Client: The target is a cell wall-binding protein from Enterocloster, possibly just one domain of it: MKKIRVAGWMTGMGAAAAVLALSAQTAWAGSWIEEPMGWFYEKDDGETVRGWNQINGIWYYMDTETGVWQKEPAINRANAPYLMENMMAEAGLYQDEEKEMEYRVQYETKDTIEVLAGWEEKPGVFHSVNTFEINKKTKTAISSVTKEEYGVY

The starting design is a 66-residue minibinder: HQLTREEAVAVIARVVRRYNADGDKEKVVMEVEPGAVYIYFEDGDEIWLNIGERNAAVRAARKLLQ

Structure prediction before any mutation:
């Protein structure tokens, strides 16, 4: 089984890995556990994670009932921000170190999701510097700024 | 000029009314919640708009309901 995203720490992940290593070296110890049904992540306190969790700078979705890691989570408005953050980290794309980039879903239709990338300048005022159009059928996102296309997984 | 939530909802409602007045299009139904606007098509498809980003929500409604 090829686990490119799960094994991302083995590749020495770029900026995301470096940031996480600074903050997570002592507090984030846990283990990936492989079972016949799939992969789980068990924290040092013995609890397996559920839902979205950031592990060493990468977001992973665990089935809320089973805890099994979902390699290709559903492409919907709930999941899109996490998918976009992972995509940006993998591609080595823009990251303003002085401002924490936030991804907000602007709309969802049957086939598409629009995600705004930017930051909140003050309560209620979002400054968008990029827009990604996700195509659910092709599982790709296109930047409005560069017109480049990226896989969401 | 940033729109208020109420102004944005009113603009989106006008976009929906114009869309529904087009005799060549099947009508849609608009539903408003505190943080979102839903637009439902007869075939069960829906559009969800984030109304927290008011100006962007208006632009999205115009784009999607041409």

Where does it sit?

Consultant: Its third strand pairs with the target strand spanning R104 to T109, and its second helix lies over target Q106 and Y107. All structures and outcomes here are computed rather than measured, with binding changes reflecting how a structure prediction model rates each variant's interface.

Client: The first trial is K63M. This binder lysine, in the second helix, hydrogen bonds to target Y107 and forms salt bridges with E114 and E133.

Consultant: Predicted binding is far weaker, and the model cannot place the binder reliably. Methionine has similar reach but no charge, so those polar contacts probably matter.

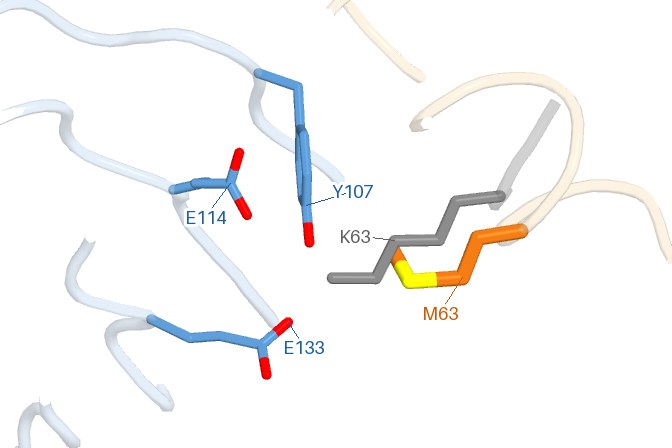
K63M near target Y107, E114 and E133, with the old side chain gray, the new one orange and target residues blue. The close-ups each come from a single predicted structure, whose polar contacts are dashed; some don't hold up in repeat predictions, and the text doesn't count them.

Client: What about E46F, in the third strand? The glutamate only grazes target R77, E108, T109 and K110.

Consultant: Predicted binding is improved, making this the working design. The ring packs against target E108, T109 and K110, likely covering their nonpolar portions while removing a negative charge near E108.

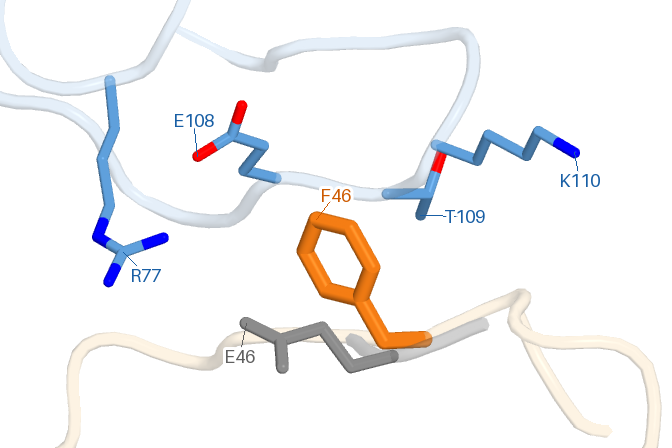
E46F beside target R77, E108, T109 and K110.

Client: And K63P, replacing the lysine that holds target Y107, E114 and E133?

Consultant: It ranks far lower, with no dependable placement. The charge is gone again, and proline may also distort the helix.

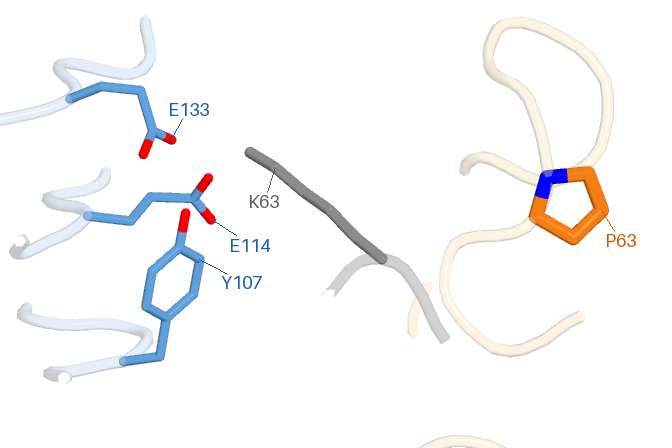
K63P overlaid on the earlier design's pose, near target Y107, E114 and E133.

Client: R54P changes the start of the second helix, where the arginine makes no lasting target contact.

Consultant: Predicted binding is stronger, so R54P joins the working design. Proline makes no lasting contact either, leaving the gain unexplained by the interface. It often suits a helix's first turn and may steady the backbone.

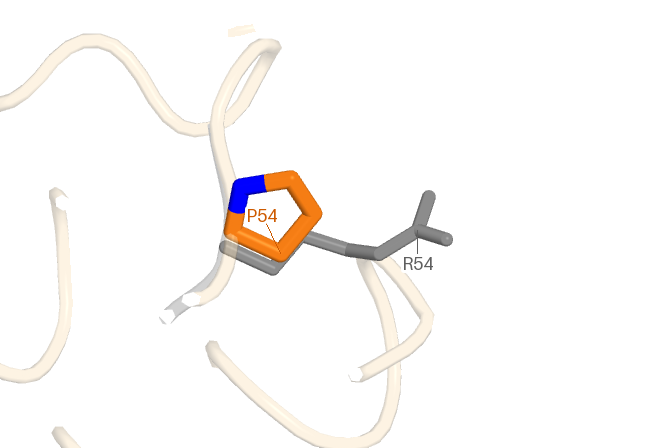
R54P, with no target residue close enough to draw.

Client: How does L49Y fare? This third-strand leucine brushes target Q106 and Y107.

Consultant: Predicted binding is sharply reduced. Tyrosine packs on target Y107, and contacts shift around binder D45 and I47, but binder K63 loses E133 and F46 loses E108. The larger ring may displace its neighbors.

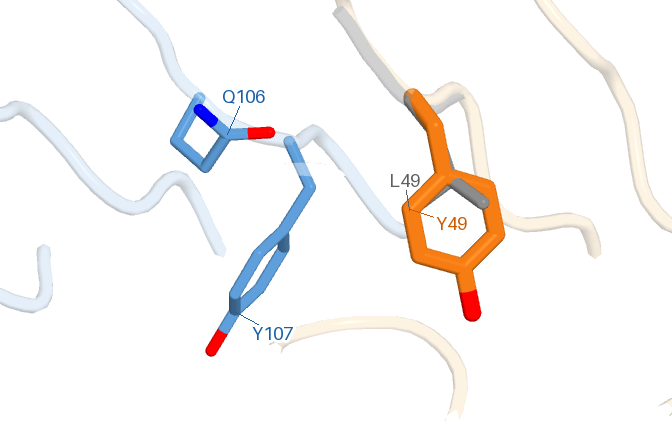
L49Y beside target Q106 and Y107.

Client: K63F puts a ring in place of the lysine bonded to target Y107, E114 and E133.

Consultant: That ranks much lower. Phenylalanine scarcely reaches target Y107 and cannot form salt bridges. Like methionine and proline, it lacks the positive charge this acidic patch appears to need.

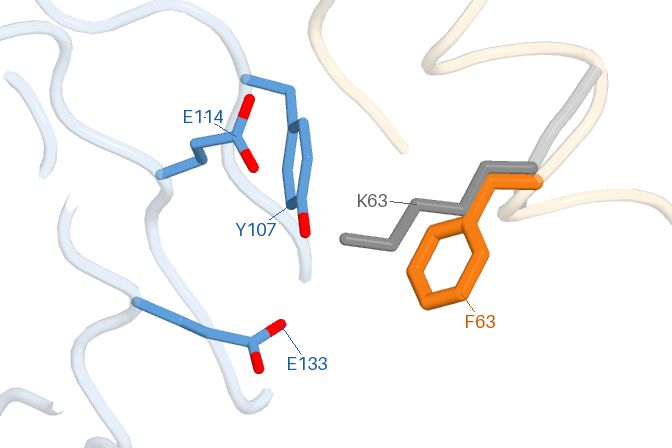
K63F near target Y107, E114 and E133.

Client: What about I47F? In the working design, this third-strand isoleucine lightly touches target E108 and T109.

Consultant: Predicted binding is much weaker, although the ring packs on target T109. The contacts don't explain it; perhaps a compact, branched side chain supports the strand better.

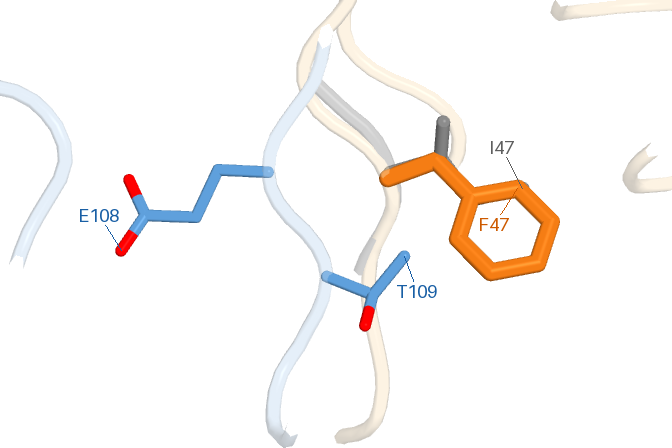
I47F beside target E108 and T109.

Client: L49Q makes a polar residue of the leucine that skims target Q106 and Y107.

Consultant: The design ranks lower, despite a new hydrogen bond to the backbone of target Q106. Together with the tyrosine result, this suggests leucine's size and nonpolar character suit the position.

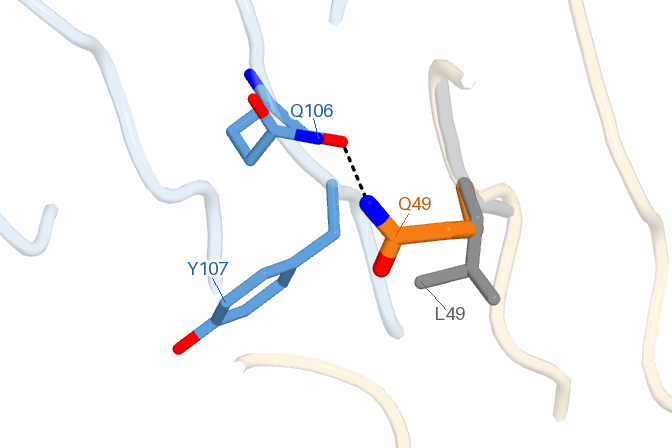
L49Q beside target Q106 and Y107.

Client: Next is D45E/A57S. Third-strand D45 rests against target K110 and hydrogen bonds to its backbone, while A57, in the second helix, grazes target Q106.

Consultant: Predicted binding is reduced. E45 forms a salt bridge with target K110 and S57 hydrogen bonds to Q106, but the backbone bond disappears, as does binder F46's packing. Those losses may outweigh the gains, though neither mutation can be singled out.

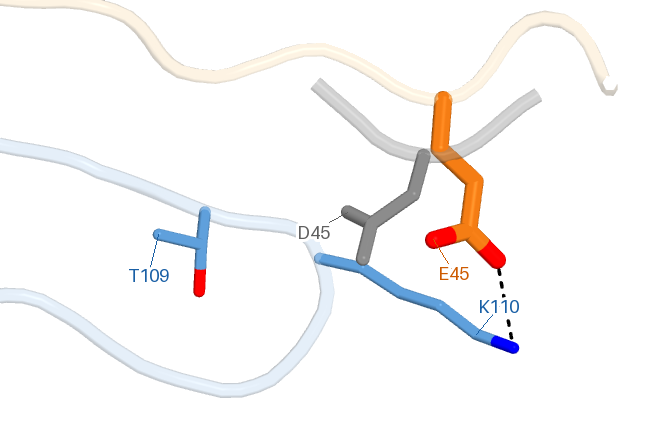
D45E beside target T109 and K110.

Client: And F46V/W48V? F46 covers target E108, T109 and K110. W48, in the same strand, packs on target R77, V105 and Y107 and pairs backbones with E108.

Consultant: Predicted binding is far weaker, and the binder's position becomes uncertain. Valines suit strands but probably cover too little surface to replace both rings. Their separate effects are unknown.

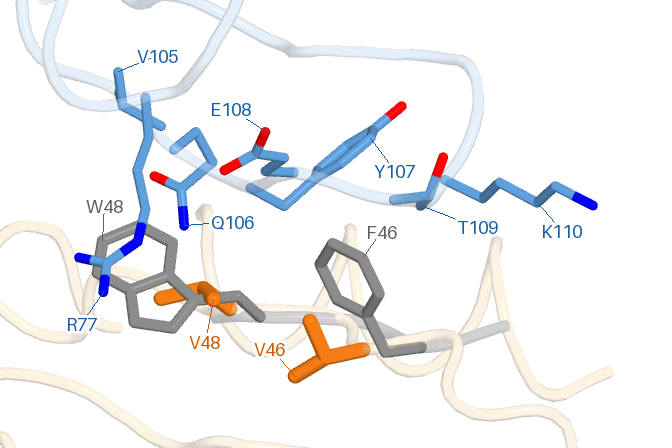
F46V/W48V near target R77 and V105 through K110.

Client: F46W/A56V enlarges the ring on target E108, T109 and K110, along with the second-helix alanine against target Q106.

Consultant: This pair ranks lower. Both new residues keep the same partners and binder W48 adds packing on target E108, but binder D45 loses its hydrogen bond to K110's backbone. Extra bulk at either position may disturb the fit.

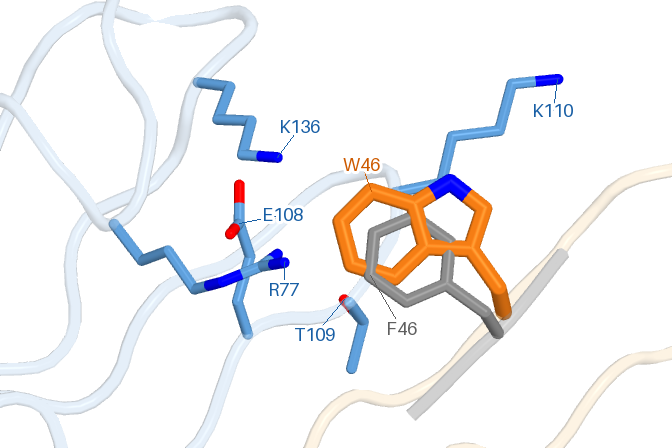
F46W near target R77, E108, T109, K110 and K136.

Client: What happens with N50M? This third-strand asparagine hydrogen bonds to target V105's backbone, and both packs and hydrogen bonds with Q106.

Consultant: Predicted binding is greatly reduced, and the binder shifts. Methionine packs on target R104 and Q106 and keeps the backbone pairing, but the V105 bond is lost. The binder's N-terminus reaches Q106, while its Y38 and E53 lose their contacts. Asparagine's amide likely helps fix the alignment.

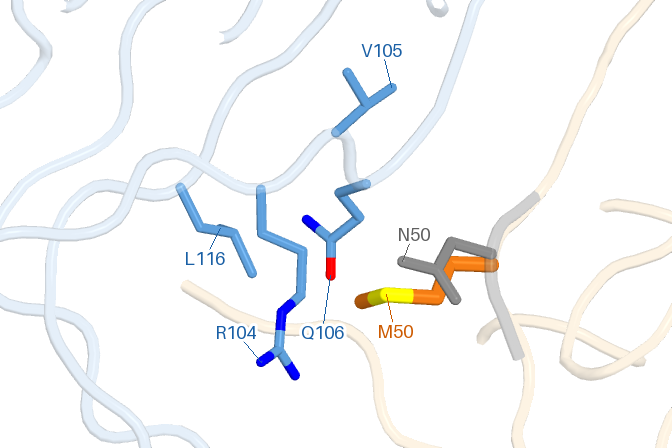
N50M near target R104, V105, Q106 and L116.

Client: A56H/L64M changes two second-helix residues, which rest on target Q106 and Y107 respectively.

Consultant: It ranks far lower. Both contacts survive and histidine also reaches target L116, but binder K63 loses its salt bridge with E133. The helix may sit differently, through either mutation or both.

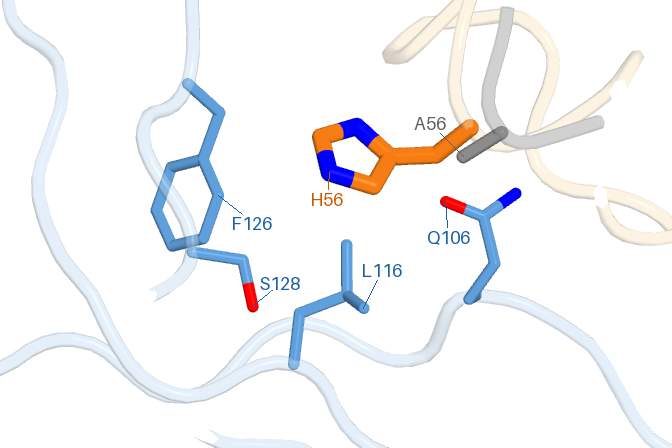
A56H near target Q106, L116, F126 and S128.

Client: And I47D/A60K? I47 brushes target E108 and T109, and A60, in the second helix, lies against target Y107.

Consultant: Predicted binding is much weaker, with no trustworthy placement. Aspartate suits strands poorly and might repel target E108, while lysine could crowd Y107. Either could be responsible.

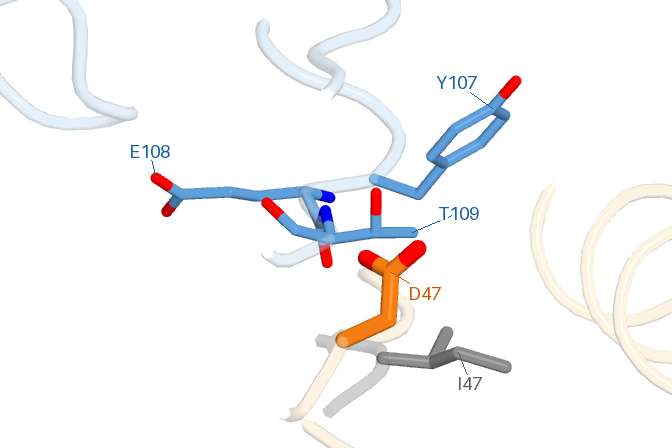
I47D overlaid on the earlier design's pose, near target Y107, E108 and T109.

Client: D45I replaces the aspartate that touches target K110 and bonds to its backbone.

Consultant: The design ranks much lower. Isoleucine still packs on target K110, and binder I47 gains T109, but the hydrogen bond and F46's packing vanish, as they do in D45E/A57S. The short aspartate may help position the neighboring ring.

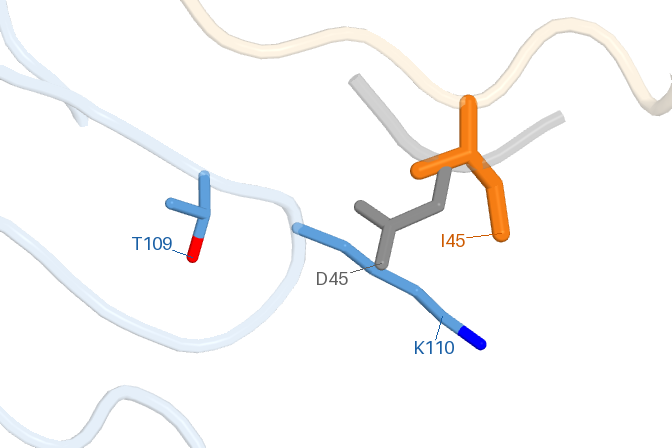
D45I beside target T109 and K110.

Client: What about Y38Q/E53N? Y38, in the second strand, hydrogen bonds to target R77. E53, in a loop, forms a salt bridge with target R104 and packs on F126.

Consultant: Predicted binding is stronger, and this becomes the working design. Q38 only grazes target R77, and N53 lightly touches Q106, L116, G124 and F126. However, binder Q2 now hydrogen bonds to target G124's backbone and packs on V125. That new foothold may explain the gain, which cannot be assigned to either mutation alone.

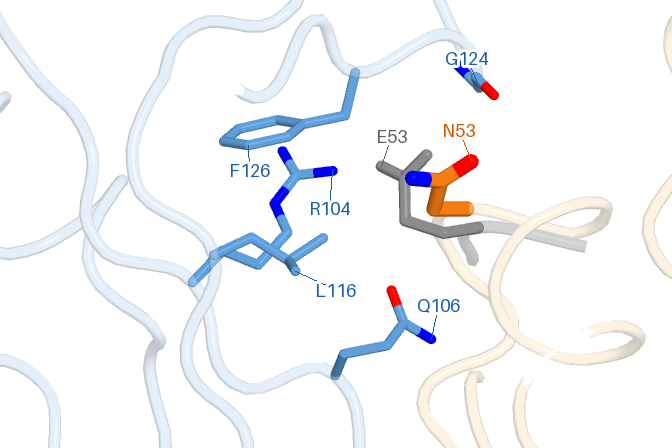
E53N near target R104, Q106, L116, G124 and F126.

Client: Which design comes out best overall?

Consultant: The one carrying Y38Q/E46F/E53N/R54P, which ranks far higher than the start and has a confidently predicted interface: HQLTREEAVAVIARVVRRYNADGDKEKVVMEVEPGAVQIYFEDGDFIWLNIGNPNAAVRAARKLLQ

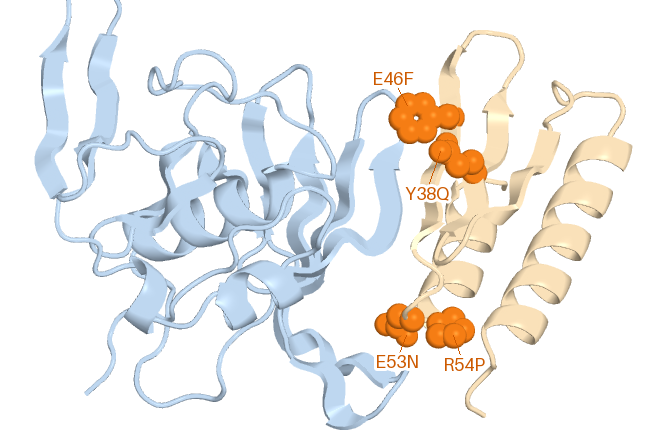
The final complex, target pale blue and binder pale orange, with side chains that differ from the start as orange spheres.

Client: So what does this target want from a binder?

Consultant: The predictions favor a strand paired with target Q106 and E108. On it, they favor binder D45 at target K110, phenylalanine at 46 over E108 to K110, a broad ring like W48 across R77, V105 and Y107, and N50's amide at V105's backbone. Binder I47 and L49 fare best left aliphatic.

In the binder's helix, they favor K63's positive charge facing the target's acidic patch, especially E133, and proline at 54, which finally rests against target G124. A56, A60 and L64 cover target Q106 and Y107, though their mutations appear only in pairs. Binder Q2 adds contact with target G124 and V125.

The predictions argue against neutralizing binder K63, shrinking both strand rings, adding rings at 47 or 49, or gaining new contacts at the expense of those made by F46, N50 and K63.